Target, the major sperm protein of Meloidogyne: MESLSISPTIARCLSEGDHFYISIRNEGETRFAFKIKISNTAYYKVSENYGFVNPTSTKIIGILRLNGRPGNTKLCVCFATTQPNETQTPNSIIPQGSDGEFYKLIILKAVPHFEQNNALSNSVSDD

Starting nanobody, numbered sequentially along the chain: QVQLQESGGGLVQPGGSLRLSCAASGTGSNLDNVGWYRQAPGKERELVASIIAGTWLYYAESVEGRFTISRDNVKNTLYLQMNSLKPEDTAMYYCRDVQARSWGQGTQVTVSS

Predicted structure:
């Protein structure tokens, strides 16, 4: 889906605690429902687990990293097409246990503060 | 480019209160993804409180119930109200705008008798 993108595809954060966001950008004419899946929920919380992204719109998802061990975590954004006047909730469209029609992947890379100290005004593309 | 200036730190007795301010200036500042961090000498920097996506609030367990993060979008200023301060809260406090990837220079909070 070239009209639907997420950024960044790799997000660096402090393993001792941090916050950041990801963007779901819909430049097309199709409305999507989305669901967020994280491979390790012990260290991450998201501002919105389910939602819609309207045509020509951008959805911002906040992500909280809790103090925990450094490492990489997979975050998948699962999508399903919806009609413009859809009245069902996103949970009904992509229910628990469903992965939707397709997904996009983000790698969350948590590193210790001492490994980021010389790059605290840093680029999130460093990975 | 977003610039951040912290103020409001100082010396306070245990049980006292302080309110930290972080004035944001420059293009692109909107305080939707912002937070307060602290670092005591010899310790790792830690996230204390944050606002994520404009509405989602987080507090570290060590400050829950004592600290309140807030913002004033007219003044473009982030606040941290710190009540019931303890010696363990002694640190340099920094504000951060995650979207702009900007840090302030810090304000010292010292809690001692």

All structures and effects on binding here are computed, and none has been measured.

## Design 1: I52S and R101H

Binding is evaluated for I52S in CDR2 and R101H in CDR3, which together are predicted to hurt it. Neither this variant nor the starting nanobody settles into a reliable position on the target, so contacts cannot explain the difference. The starting sequence remains the working design.

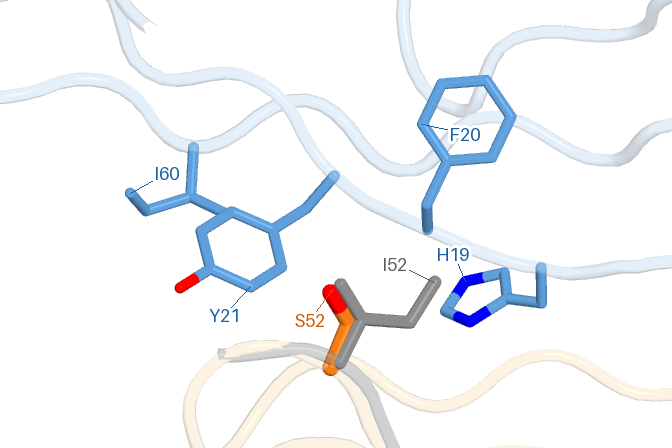
I52S with the old binder laid onto the new pose, showing the old side chain in gray, the new one in orange and target H19, F20, Y21 and I60 in blue. In every panel, a dashed line is a polar contact in that particular model; the discussion ignores those that don't recur across predictions.

## Design 2: A53L

With A53L in CDR2, the binder is expected to bind more tightly. The complex now takes a defined shape, with the new leucine lying against target strand residues I60, I61 and G62. Leucine probably reaches a nonpolar surface that alanine is too short to cover. A53L enters the working design.

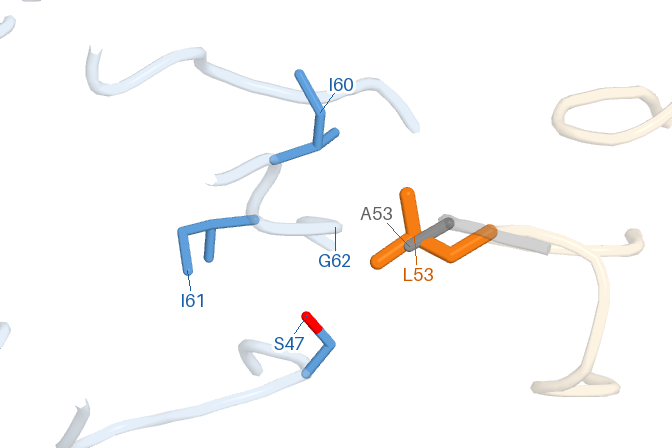
A53L with target S47, I60, I61 and G62.

## Design 3: W56L

According to the structural model, W56L in CDR2 decreases binding. Tryptophan spreads across target K45, V46, S47 and L64, whereas leucine only grazes S47. Binder V98 gains contact with target Y21, but binder L53 loses target G62. This patch seems to need the broad indole ring more than hydrophobicity alone, and W56 stays.

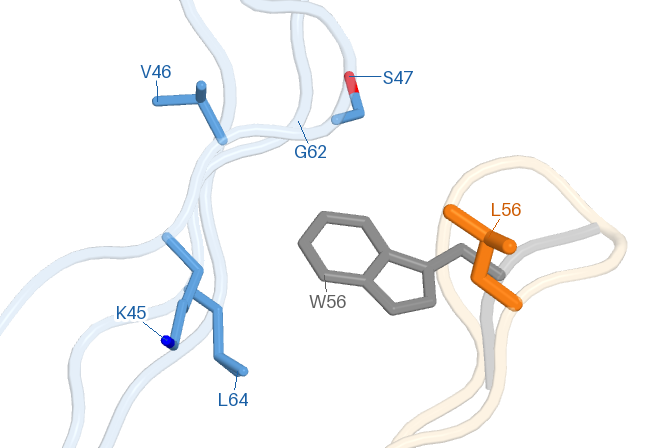
W56L with target K45, V46, S47, G62 and L64.

## Design 4: S50D and Y58N

The CDR2 substitutions S50D and Y58N are predicted to make the binder far worse at holding the target. Beforehand, the serine rests against target H19 and the tyrosine covers target L64 and L66; afterward, the binder cannot be placed reliably. Burying a charge or uncovering the leucines could each be costly. Neither substitution is kept.

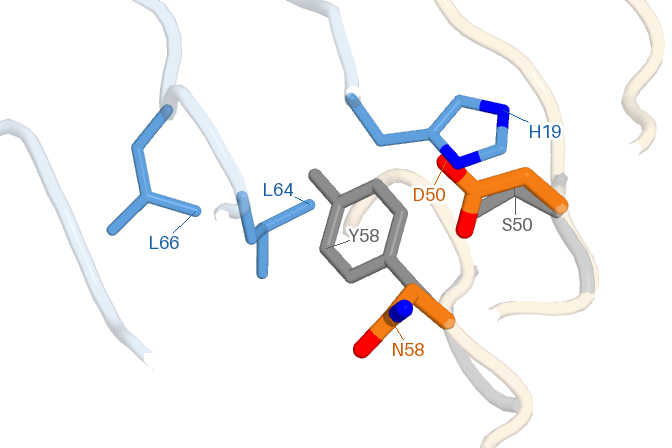
S50D and Y58N laid onto the earlier design's pose, with target H19, L64 and L66.

## Design 5: N33L and I52L

The variant with N33L in CDR1 and I52L in CDR2 is set against the working design, and its computed binding is far inferior. The original asparagine meets target Y21, and the isoleucine meets target H19 and L64. With leucines in their place, no dependable arrangement emerges. Either may be the wrong shape for its site, and both are dropped.

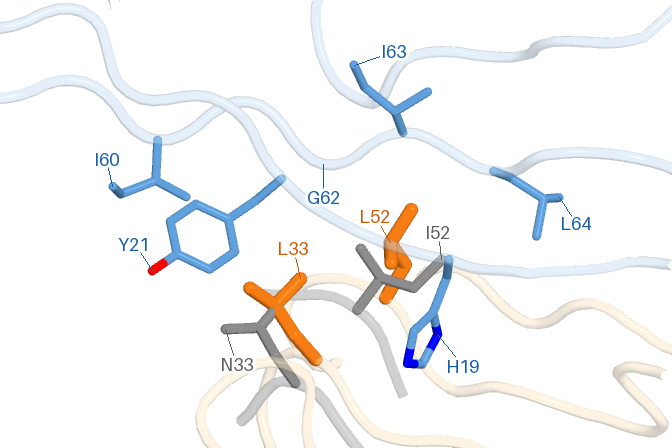
N33L and I52L with target H19, Y21, I60, G62, I63 and L64.

## Design 6: D32N and Q99R

Binding is modeled for D32N in CDR1 and Q99R in CDR3, which together help it greatly. Position 32 has no lasting target contact in either form, and R99 only brushes the target Y21 that glutamine lay against.

The gains appear elsewhere: binder R45 hydrogen-bonds to target H113, binder W103 settles against that histidine, and binder V98 meets target Y21. The salt bridge from binder R96 to target D18 disappears. Both substitutions make the binder more positive and may adjust how it sits, but their contributions cannot be separated. Both join the working design.

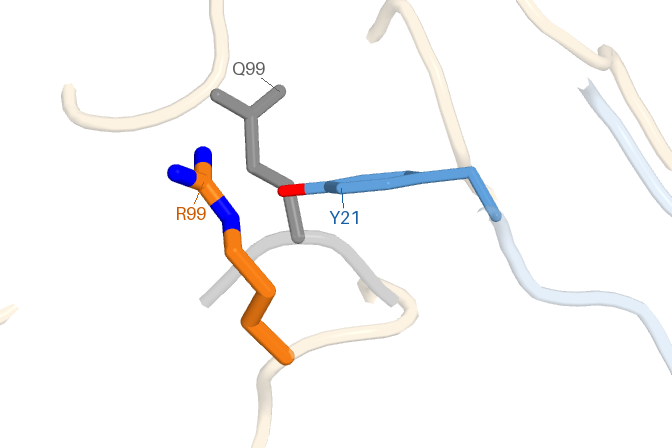
Q99R with target Y21.

## Design 7: S50D

With S50D alone, the binder is expected to bind far less tightly. Aspartate keeps serine's contact with target H19 and adds a hydrogen bond to it, but the binder shifts. Further hydrogen bonds form to target G17, H19 and Y21, while binder N33, Y37 and E44 lose their packing against target Y21, D18 and P112, respectively. The new bonds apparently do not repay the disturbed fit, so S50 stays.

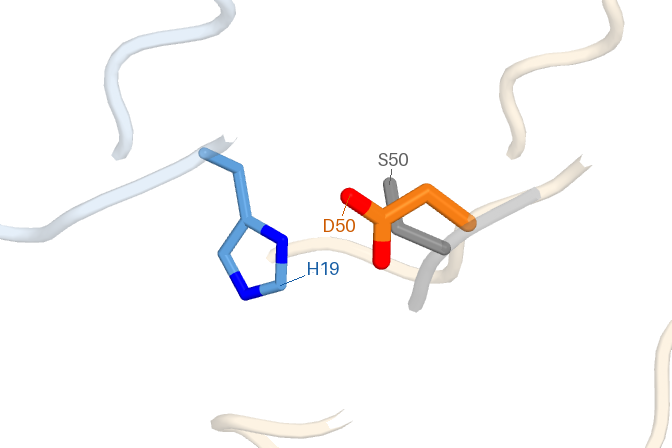
S50D with target H19.

## Design 8: N33V

According to the structural model, N33V in CDR1 sharply decreases binding. Asparagine lies against target Y21, while the valine variant has no well-defined position on the target. A flat, polar amide may suit that ring, or the shape of the loop, better than a branched hydrocarbon does. N33 is retained.

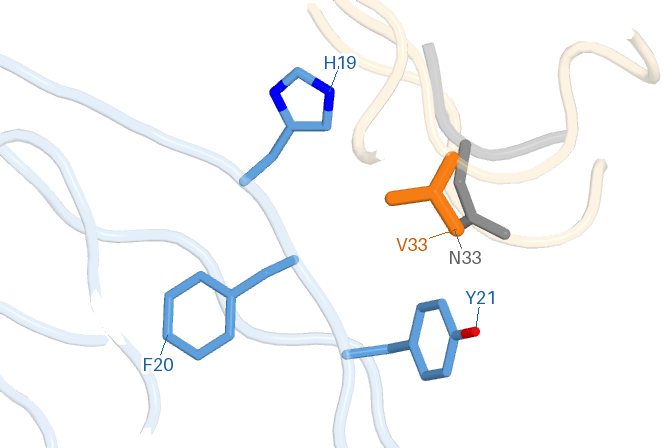
N33V with target H19, F20 and Y21.

## Design 9: L53M and Y58W

According to the prediction, L53M and Y58W make the binder much worse at holding the target. In the working design, these CDR2 positions touch target I60 and G62, and target L64 and L66, respectively. The variant's placement is uncertain. Both replacements remain hydrophobic, which suggests that size or shape matters at one site or both. Neither is adopted.

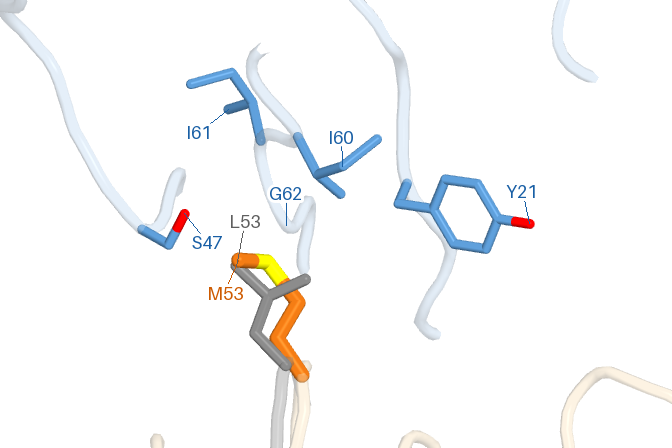
L53M with target Y21, S47, I60, I61 and G62.

## Design 10: R99Q and R101N

Set against the working design, the CDR3 variant with R99Q and R101N shows inferior predicted binding. Glutamine regains its fuller contact with target Y21, and position 101 makes no stable contact either way. The bridge from binder R96 to target D18 returns, while binder V98 and W103 lose target Y21 and H113, respectively. This partial reversal of design 6 hints at an indirect role for R99, though R101N clouds the comparison. Both arginines stay.

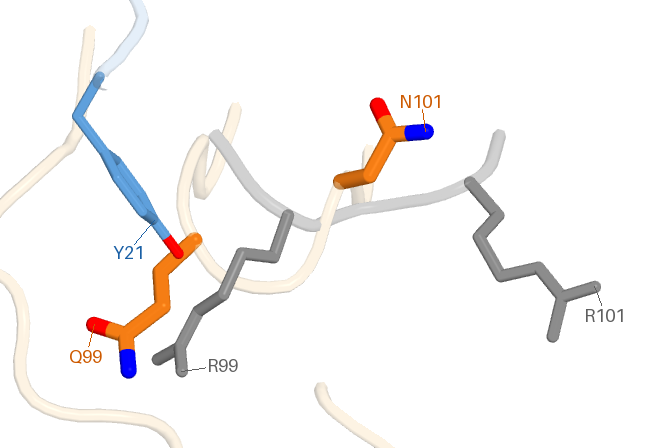
R99Q and R101N with target Y21, the old binder laid onto the new pose.

## Design 11: V34L and V98Y

Binding is evaluated for V34L in CDR1 and V98Y in CDR3, which are predicted to hurt it badly. Position 34 loses its faint contact with target H19, while Y98 meets target H19 and Y21 as valine did.

Binder L53 reaches target Y21 and binder R96 pairs with target D18, but binder Y37 loses packing with target L14 and D18, as does binder E44 with target P112. The extra bulk may lever the framework away. Both valines are kept.

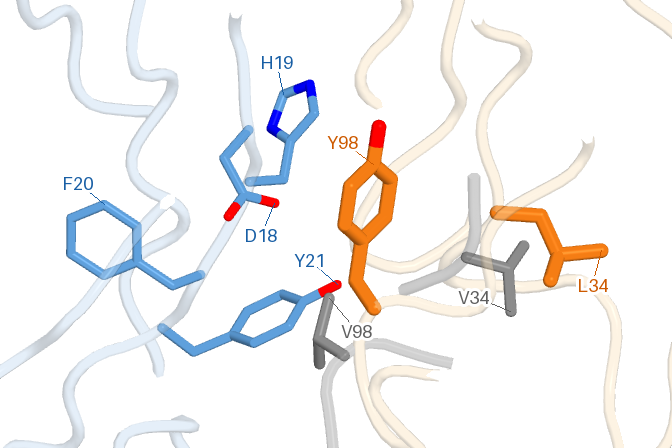
V34L and V98Y with target D18, H19, F20 and Y21.

## Design 12: R96F

With R96F in CDR3, binding is expected to be much weaker. The arginine has no persistent target contact in the working design, yet the variant lacks a reliable bound arrangement, so direct contacts do not explain the loss. R96 may support the loop or supply useful charge near target D18, and it stays.

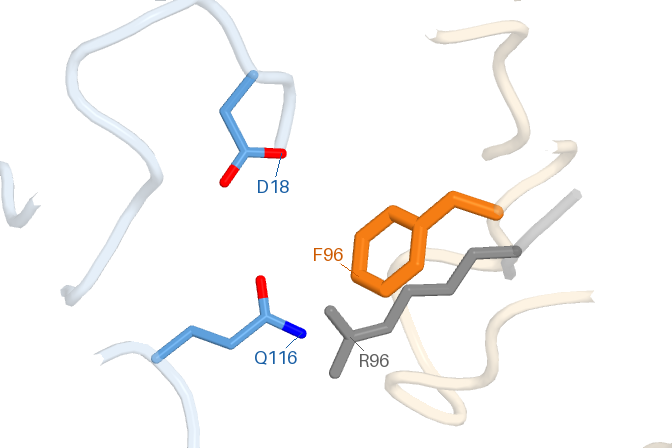
R96F with target D18 and Q116.

## Design 13: S50L

In the structural model, S50L in CDR2 greatly decreases binding. Serine fits against target H19, and with leucine the binder no longer docks convincingly. Since both a charged and a nonpolar replacement fare poorly, the likely constraint is limited room beside the histidine. The working design keeps serine.

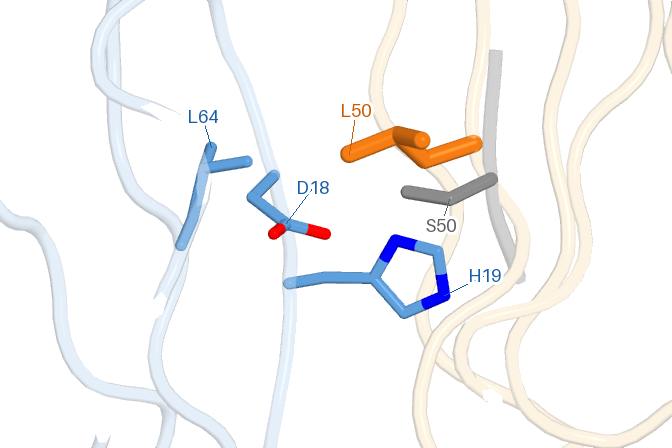
S50L with target D18, H19 and L64.

## Design 14: W56R and V98S

W56R in CDR2 and V98S in CDR3 are predicted to leave the binder far worse at holding the target. Tryptophan covers target K45, V46, S47 and L64, and valine touches target H19 and Y21; the variant's contacts cannot be assigned with confidence. Both substitutions remove nonpolar surface, and arginine might also repel target K45. The pair is discarded.

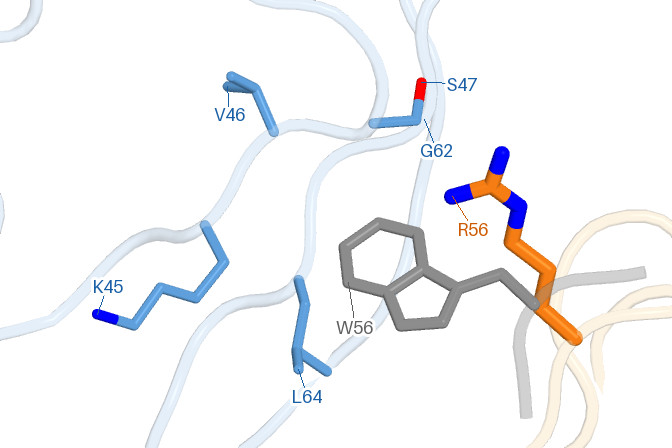
W56R with target K45, V46, S47, G62 and L64.

## Design 15: I52L

The I52L variant is compared with the working design, and its computed binding is far inferior. Leucine meets target H19, G62 and L64 just as isoleucine does. Binder Y37 even gains target H19, and binder W56 gains target G62. These contacts do not account for the loss, though isoleucine's branching near the backbone may help shape CDR2. I52 remains.

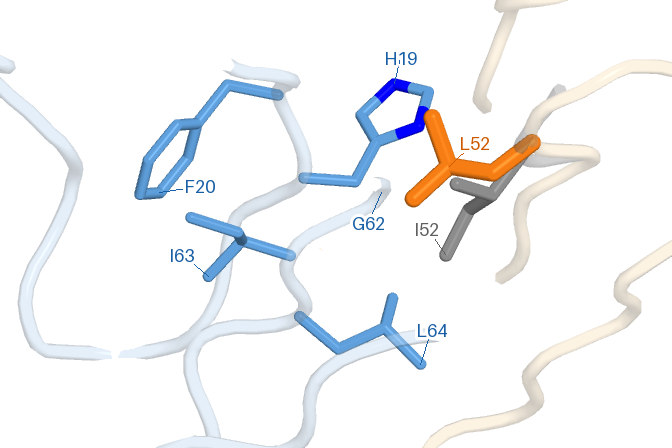
I52L with target H19, F20, G62, I63 and L64.

## Design 16: V34M

Binding is modeled for V34M in CDR1, which hurts it severely. Both side chains only skim target H19, but the binder moves. It gains a hydrogen bond from its Y37 to the target G17 backbone, contact between its L53 and target Y21, and the salt bridge from its R96 to target D18. Binder N33, Y37 and E44 lose the same packing as in design 7. The longer methionine probably acts through the nanobody's own structure, and it is not kept.

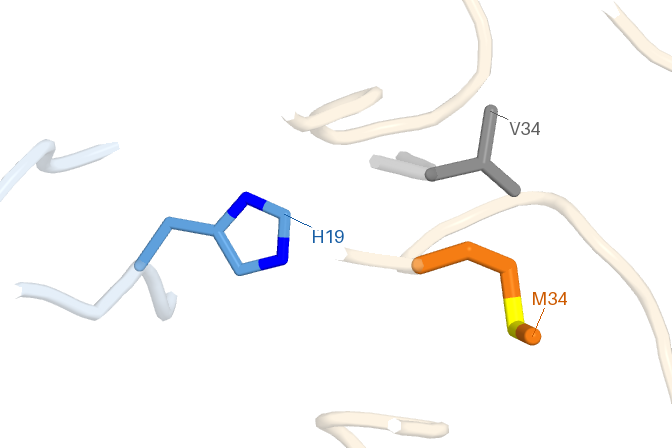
V34M with target H19.

## Design 17: I52L and Y58G

With I52L and Y58G in CDR2, the binder is expected to bind less tightly. Position 52 keeps target H19 and G62 but trades L64 for F20. Glycine only grazes target L64, where tyrosine covered both L64 and L66.

The binder shifts, bringing its W56 onto target G62 and I63. Binder E44 leaves the like-charged target E16, loses packing with target F114 and changes its hydrogen bonding to target H113. The penalty is smaller than for I52L alone, perhaps because removing the ring lets the binder resettle. Neither substitution is carried forward.

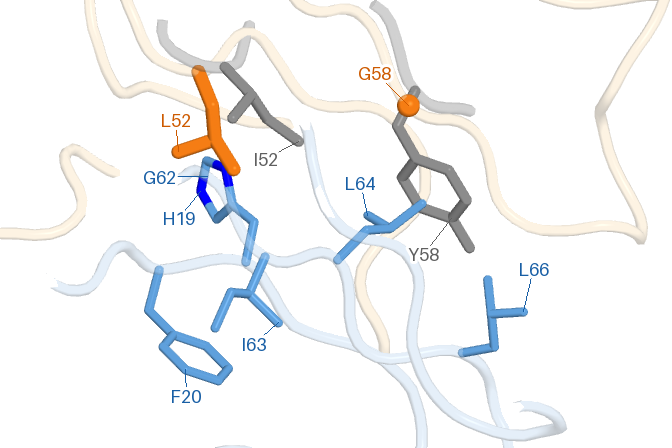
I52L and Y58G with target H19, F20, G62, I63, L64 and L66.

## Design 18: S50R and L53I

According to the structural model, S50R and L53I in CDR2 strongly decrease binding. Serine's contact with target H19 and leucine's with target I60 and G62 give way to an uncertain arrangement. Crowding by arginine would fit the other results at position 50, although L53I may contribute. The working design is unchanged.

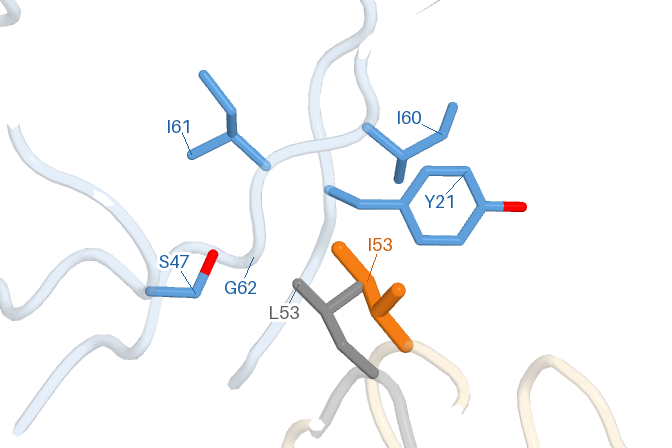
L53I with target Y21, S47, I60, I61 and G62.

## Design 19: G35P and S50R

According to the prediction, G35P in CDR1 and S50R in CDR2 make the binder much worse at holding the target. Glycine lightly touches target H19 and serine sits against it, whereas the variant finds no clear seat. Proline could strain the backbone and arginine could crowd the histidine, but the effects are not separated. Both are dropped.

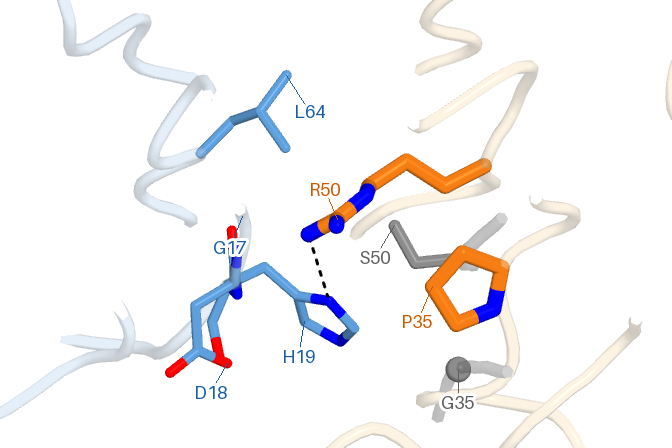
G35P and S50R with target G17, D18, H19 and L64.

## Final design

The best design carries D32N, A53L and Q99R. It is predicted to bind far better than the start, with moderate confidence in its modeled interface.

Final sequence: QVQLQESGGGLVQPGGSLRLSCAASGTGSNLNNVGWYRQAPGKERELVASIILGTWLYYAESVEGRFTISRDNVKNTLYLQMNSLKPEDTAMYYCRDVRARSWGQGTQVTVSS

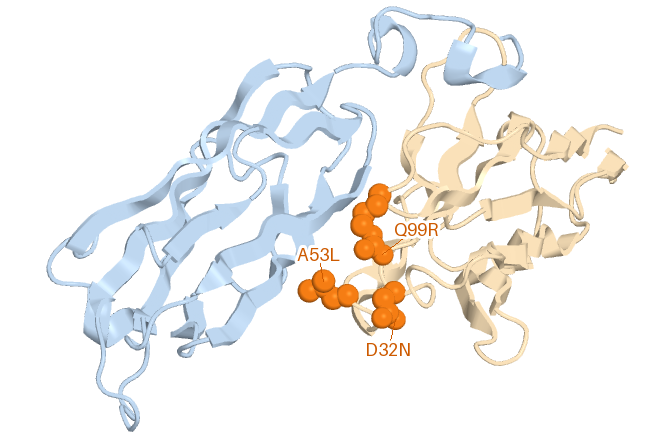
The whole final complex, with the target in pale blue, the binder in pale orange and the side chains changed by D32N, A53L and Q99R as orange spheres.

## What the target wants

The predictions favor a binder that covers the target's strands with closely fitted hydrophobic side chains. In CDR2, that means leucine at 53 for target I60 and G62, tryptophan at 56 for target K45 through S47 and L64, and isoleucine at 52 for target H19, G62 and L64. Binder Y58 covers target L64 and L66, though it is never changed alone.

Around target H19 and Y21, compact binder residues are preferred: serine at 50, asparagine at 33 and valine at 34. Support for binder G35 and V98 comes only from paired substitutions. Binder N32 and R99 are favored as a pair, and R96 is worth keeping despite its lack of a stable contact.

The binder's framework carries the rest of the modeled interface. Its Y37, L47 and W103 and its charged E44, R45 and E46 meet the target around L14 to H19 and P112 to F114; alternatives at these positions are untested.

The predictions argue against bulk or charge at binder position 50, a longer side chain at 34 and a smaller one at 56. They also caution against assuming that a conservative swap is harmless, or that an added hydrogen bond or salt bridge helps when packing is lost elsewhere.